# Nanobody design against the PanD regulatory factor

The target was the bacterial PanD regulatory factor, possibly a single domain of the full protein.

Target sequence: MDITIVQAKPVDAEDILLLQQMAYQSEALLYQDDSIPALQQTLESLRAQFTNTLLLKASLAEGRIVGSVRGHVVGNTCHVGRLIVHPNFQRRGIGSDLLNALERQFPDITRFELFTGHKSAGNLRLYRRHGYQEYRREPIHAGLTMIYLEKHQTRT

Starting nanobody (VHH): QVQLQESGGGSVQAGGSLTLSCAASGYIFYRAAIGWFRQAPGKENEGVAAIEVGDFATTYADSVKGRFTISRDNAKDTVYLRMNSLKPEDTAIYYCASGTSLRLDPSKRDYWGQGTQVTVSS

Co-folded model of the target and the binder:
């Protein structure tokens, strides 16, 4: 099964939003919170996001989008978000490939930052394997602690 | 609980600029879509702009697109509303409010600041 990772374009927004809604259902269930922002994003909001955020898509040979990730730069930090892989395509290295591809788009950035819930063991393992280190924890409620991770890269 | 504090309001001539700040505390990041809302005398509370603090996704009311910019500074836990090309119609009390939605609907906000006055004279 061949996967191609390239920059997404605004025409991809509807497919990415559908994938986002599907991928975040398990997170909503895991944390018992179905009102998270990822499930509330509109198509208009996502289309507008392309103007200041880099989106990547992972596509099958026939063009079906099965993964995505976003990077938003503020100062010297790229905020990595919405790293998603279709449930039926997980555990095939697609998340790792998306993260690597995103980081390669920002060779001049000195810091990458992301966060995930404490129960998202697969995400935590993935980020740690990519050199991300926890720098902050934030209790949200009894079922959720937010884990913030960062990765520095050498510049100067 | 979540605490929101606005600052940066004041008086300005038409065509001028102001930047509002919303300092957030508490557990804002776990569910935060922070928005700016305004209420002019005799009018209903209306949404102005909103930003998702985790993803930086934004939305704007049509009446402010191209003139106002919402942004966030993670290091200071602060959301900003930069208002350019101000008009007398922008005169209102401006509130920051948090919720889980980018929608500019006041009923979708769980926590509200105390408000800051913006006055634009012609």

The site included a loop and helix stretch (D33 to Q49), a strand surface (R70, H72, V74 and H79, with R82 in an adjoining loop) and a largely hydrophobic patch (F115, I140, L144, M146 and Y148). Residues are numbered sequentially along each chain, without an antibody numbering scheme. All structures and binding effects described here were computed, not measured.

In the starting model, the binder's CDR1 residues Y27 and Y30 rested on target I140. In CDR2, E52 formed a salt bridge with target R82, D55 bonded to Q49, R70 and R82, and F56 lay against H72, V74 and H79. Each variant was compared with its parent, the best design up to that point.

## CDR1 and the flanking loops

F29H with Y30S was predicted to bind better than the start. Binder F29 had only grazed target R136 and Y148, whereas H29 lay against I140. S30 gave up the tyrosine's I140 contact, settled against F115 and Y148, and hydrogen-bonded to E138. Binder R31 also reached target P37. A small polar residue at 30 may have let CDR1 seat differently, though neither mutation was tested alone. This variant became the parent.

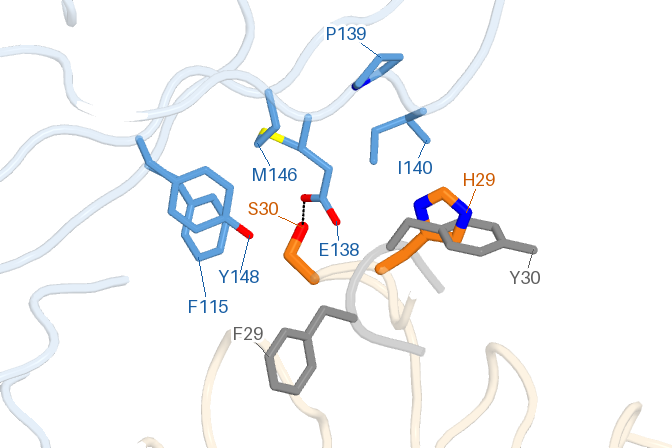
Y30S and F29H near target F115, E138, I140 and Y148, with the old binder overlaid on the new pose (old side chains gray, new ones orange, target residues blue). Each close-up shows one of several predicted models, with close polar atoms joined by dashes; the text goes by what most predictions agree on, which may be fewer bonds.

The calculation strongly disfavored S30M, E52A and A57Q together, and no reliable complex emerged. Methionine removed the binder's S30 hydroxyl, alanine removed the charge that paired E52 with target R82, and glutamine added bulk near target Q41, S45 and Q49. Any of these could have been responsible.

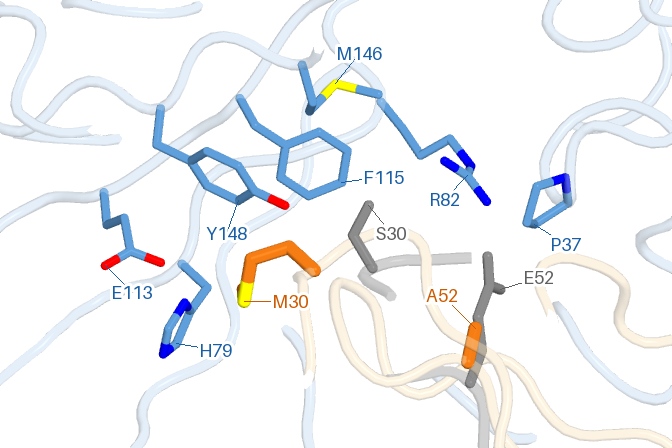
S30M and E52A with target P37, R82, F115 and Y148.

Predicted affinity increased with R103Q in CDR3, which was carried forward. Neither side chain held a steady contact with the target. Elsewhere, binder Y27 traded a hydrogen bond to the target's P139 backbone for one to R136, and H29 gained packing on E138. These small shifts did not clearly explain the gain.

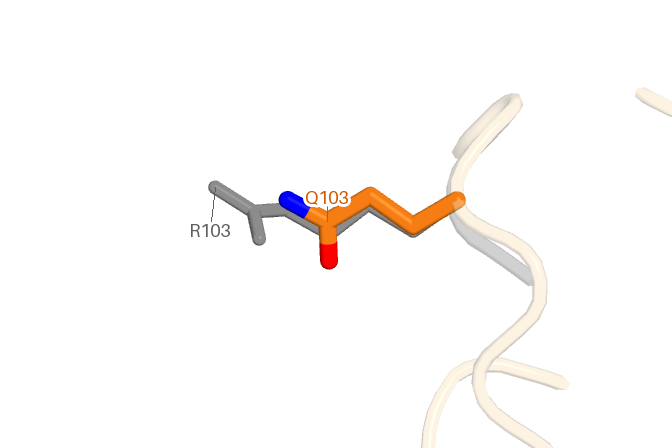
R103Q, with no target residue close enough to be drawn.

## Position 31 and the CDR2 contacts

R31K was predicted to bind far worse, leaving the pose uncertain. The binder's arginine had formed a salt bridge with target D33, hydrogen-bonded to S35 and lain along I36, P37 and I140. Lysine kept the charge but lacked the flat guanidinium group, which suggests that shape and hydrogen-bond geometry mattered beyond charge.

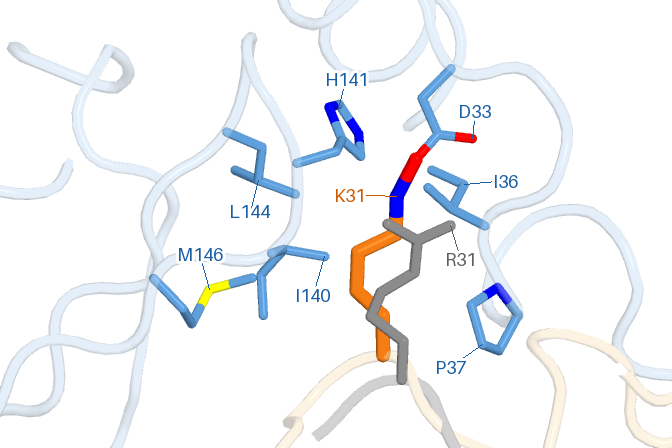
R31K with target D33, I36, P37 and I140.

R31G underperformed in silico, though less severely than lysine. Glycine lost the arginine's contacts and only brushed target P37, F115 and M146. Binder S30 shifted toward target Y148 and Q103 bonded to Q40, but several CDR1 contacts with E138 disappeared. An unfilled space at 31 was a plausible cost, and the parent kept R31.

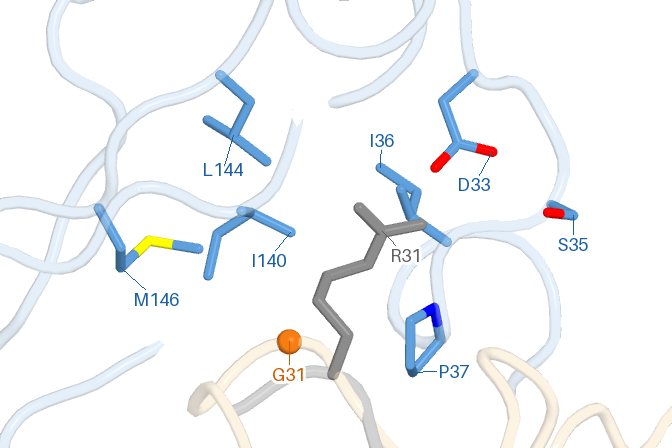
R31G with target D33, S35, I36, P37 and M146.

Combining H29K, F56Y and T58N was predicted to impair binding severely, and no dependable pose was found. In the parent, binder H29 had packed against target E138 and I140, F56 had covered H72, V74 and H79, and the T58 backbone had bonded to S45. Losing the histidine ring or adding a hydroxyl at 56 may have spoiled the fit.

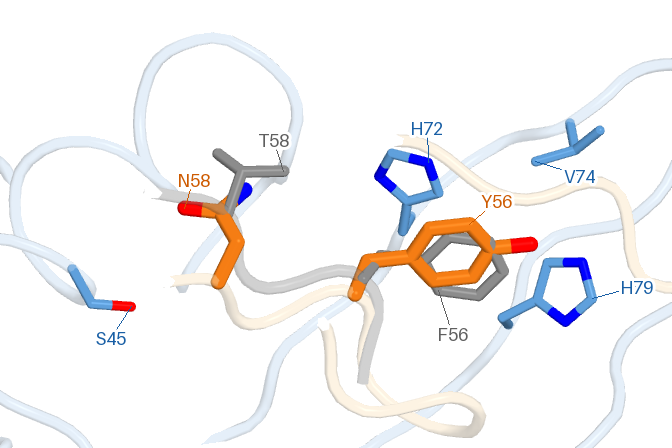
F56Y and T58N with target S45, H72, V74 and H79.

H29F, R31E and G54S sharply decreased predicted affinity, and the binder could not be placed with confidence. Glutamate reversed the charge that had paired with target D33, making repulsion a reasonable suspect. However, the variant also restored phenylalanine at 29 and added a side chain at 54, next to target F115.

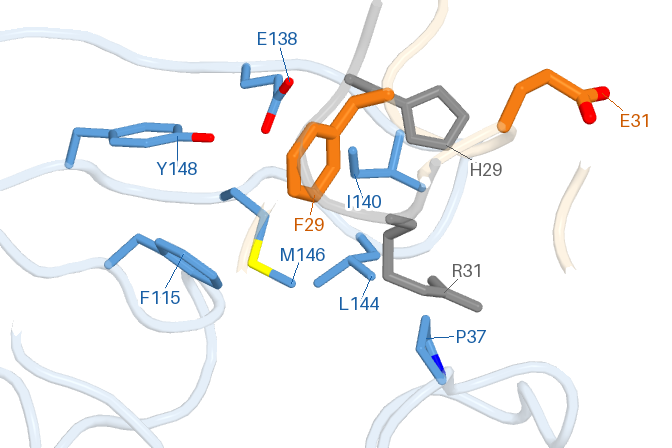
R31E and H29F, overlaid on the parent's pose, with target P37, F115, E138 and I140.

The variant carrying R31F, F56L and A57G was also heavily disfavored by the calculation, with no convincing pose. It removed the binder's polar bonds from 31 to target D33 and S35, took away the ring lying on H72 and H79, and probably loosened CDR2. With both loops altered, it said little about phenylalanine at 31 alone.

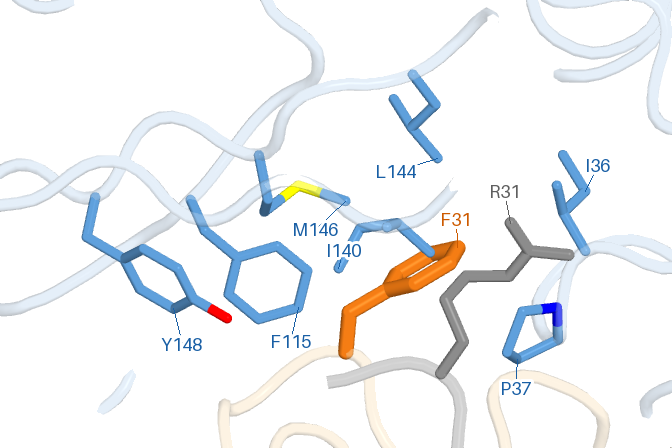
R31F with target I36, P37, I140, L144 and M146.

## CDR3 and CDR1 around target D33

Y27F, R31Y, S101A and L102D together outperformed the parent in silico and were retained. Binder F27 replaced hydrogen bonds to target R136 and E138 with packing on those residues and Y148. Y31 hydrogen-bonded to target D33 and extended the arginine's packing to L144 and M146, while S30 moved its hydrogen bonding from E138 to Y148. A101 and D102 made only glancing contacts. Broader hydrophobic contact may have helped, and a positive charge at 31 was evidently dispensable in this combination.

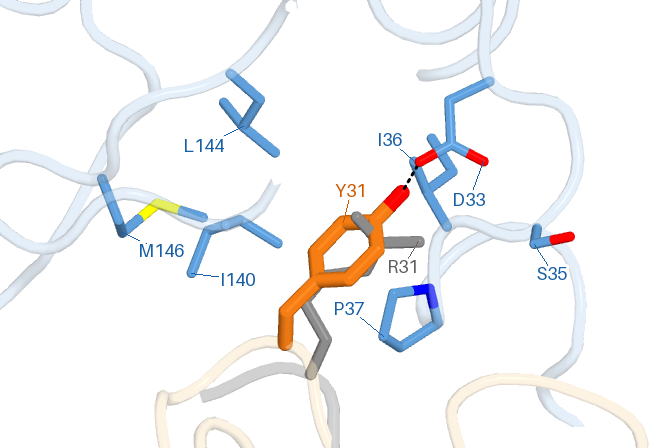
R31Y with target D33, I36, P37, I140, L144 and M146.

T100R was predicted to improve binding and entered the parent. The binder's threonine had merely skimmed target S35. Arginine formed a salt bridge with D33, bonded to the S35 backbone and packed against I140, so CDR3 now supplied much of what R31 once had. That reach probably explained the gain, although a close approach between binder D62 and target E44, both acidic, also disappeared.

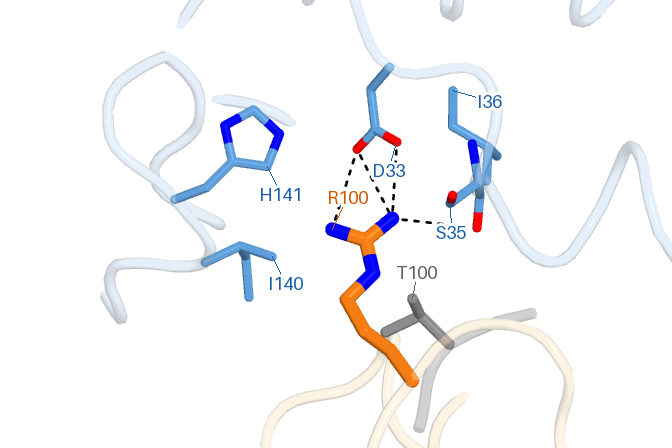
T100R with target D33, S35, I36 and I140.

## The target's strand surface

Predicted affinity fell steeply with S30I and F56S, and the model gave no trustworthy pose. Isoleucine put a bulkier, nonpolar group where binder S30 had touched target F115 and hydrogen-bonded to Y148. Serine removed the ring covering target H72, V74 and H79. The two effects could not be separated.

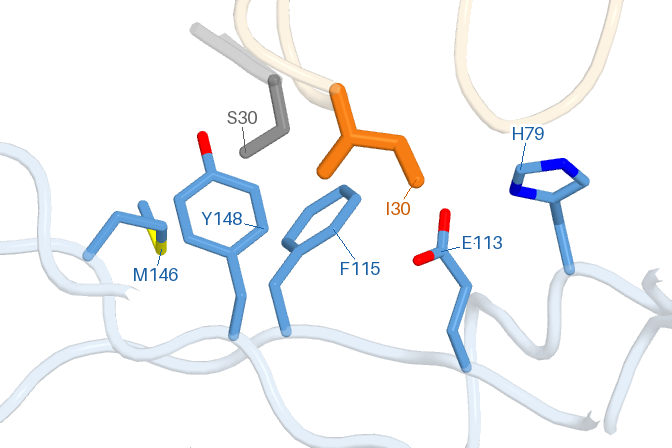
S30I with target F115, M146 and Y148.

F27Y, H29G and G54S were together predicted to bind much worse. Binder Y27 bonded to target Y135 and stayed on R136, but no longer packed against E138 or Y148. G29 lost the histidine's I140 contact, and S54 pressed against F115. Hydrogen bonds from binder S30 to Y148 and from R100 to the S35 backbone also vanished, suggesting a disturbance beyond the mutated positions.

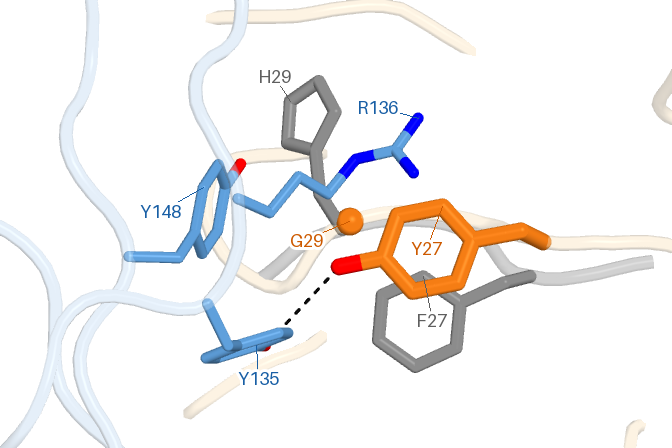
F27Y and H29G near target Y135, R136 and Y148, with the old binder overlaid on the new pose.

The CDR2 triple G54L, D55T and F56H underperformed badly in silico and yielded no reliable structure. Threonine could not reproduce the salt bridges from binder D55 to target R70 and R82, a likely cost. Leucine also added bulk beside target F115, and histidine made the ring at 56 smaller and more polar.

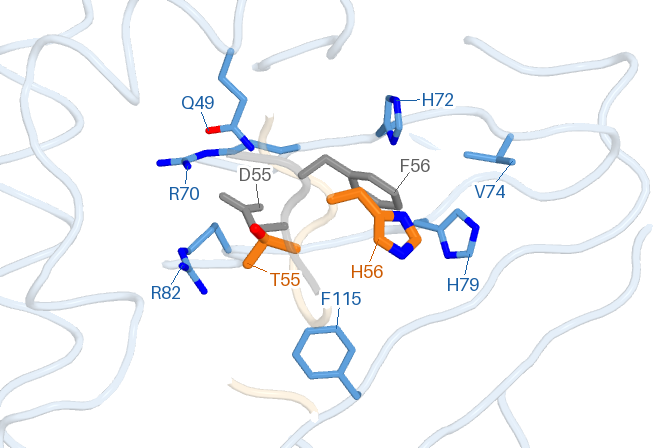
D55T and F56H with target Q49, R70, H72, H79 and R82.

## Contacts near target P37, Q40 and F115

The calculation favored Y31L, V53L and A101T, and this variant became the parent. Binder L31 kept the tyrosine's packing on target P37 and M146 but lost I36, F115 and L144. T101 packed against target Q40, which alanine had only brushed, and position 53 stayed out of steady contact. Binder H29 regained target E138 and R100 hydrogen-bonded to S35, while F27 lost its packing and D62 again approached E44. With gains and losses so mixed, the contacts did not identify the cause.

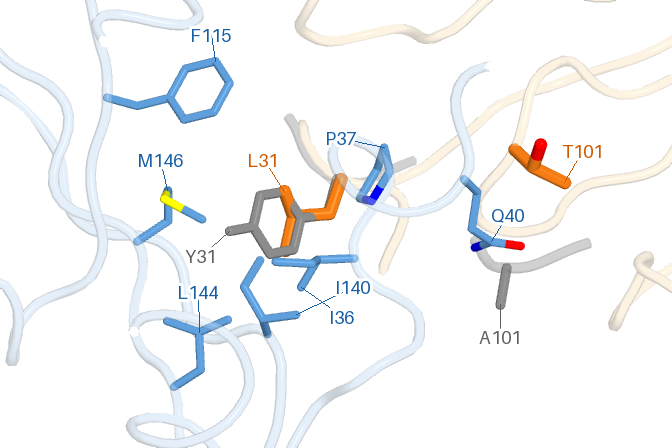
Y31L and A101T with target P37, Q40, F115 and M146.

H29D with G54A was predicted to impair binding greatly. Binder D29 still touched target I140 but left E138, perhaps through charge repulsion. A54 packed on target F115 while S30 lost that contact and bonded to E138. Binder R100 also lost its D33 salt bridge and S35 hydrogen bond. As with G54S, new contact with F115 accompanied losses elsewhere, though neither mutation was isolated.

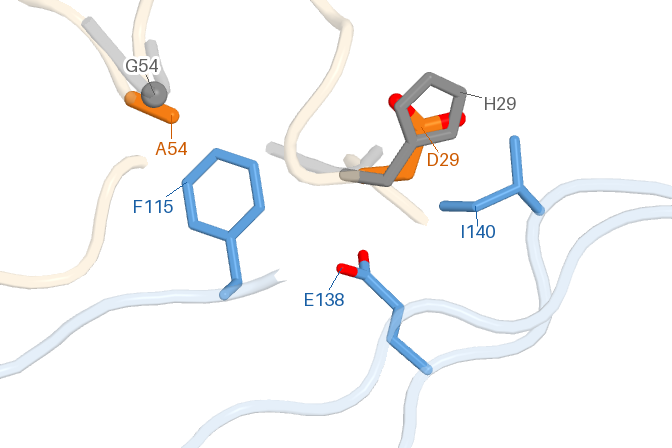
H29D and G54A with target F115, E138 and I140.

## The whole interface

The best design was the variant that introduced Y31L, V53L and A101T. Relative to the start it carried Y27F, F29H, Y30S, R31L, V53L, T100R, S101T, L102D and R103Q. It was predicted to bind far better, with a confidently modelled interface.

Final sequence: QVQLQESGGGSVQAGGSLTLSCAASGFIHSLAAIGWFRQAPGKENEGVAAIELGDFATTYADSVKGRFTISRDNAKDTVYLRMNSLKPEDTAIYYCASGRTDQLDPSKRDYWGQGTQVTVSS

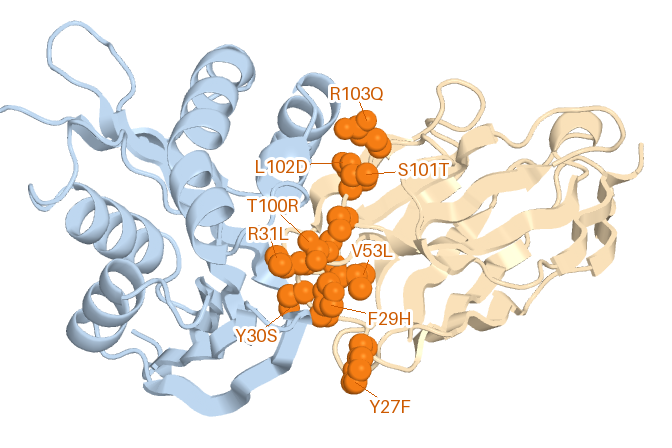
The final complex, with the target pale blue, the binder pale orange and side chains that differ from the start shown as orange spheres.

The predictions favored histidine at binder position 29 against target E138 and I140, and a small hydroxyl side chain at 30 beside F115 and Y148. Position 31 packed on P37, with arginine, tyrosine and leucine each serving in successive parents. In CDR3, arginine at 100 engaged target D33 and S35, while T101, D102 and Q103 met Q40, T42 and S45 in the final model.

CDR2 was best modelled with acidic residues at 52 and 55 facing target R82, D55 also reaching R70 and Q49, and phenylalanine at 56 over H72, V74 and H79. Framework K65 paired with target E44.

The clearest things to avoid were lysine or glycine at 31, each disfavored alone. The predictions also argued against larger hydrophobic residues at 30, acids at 29 or 31, any side chain at 54, and replacing E52, D55 or F56, although that evidence came only from combined mutations.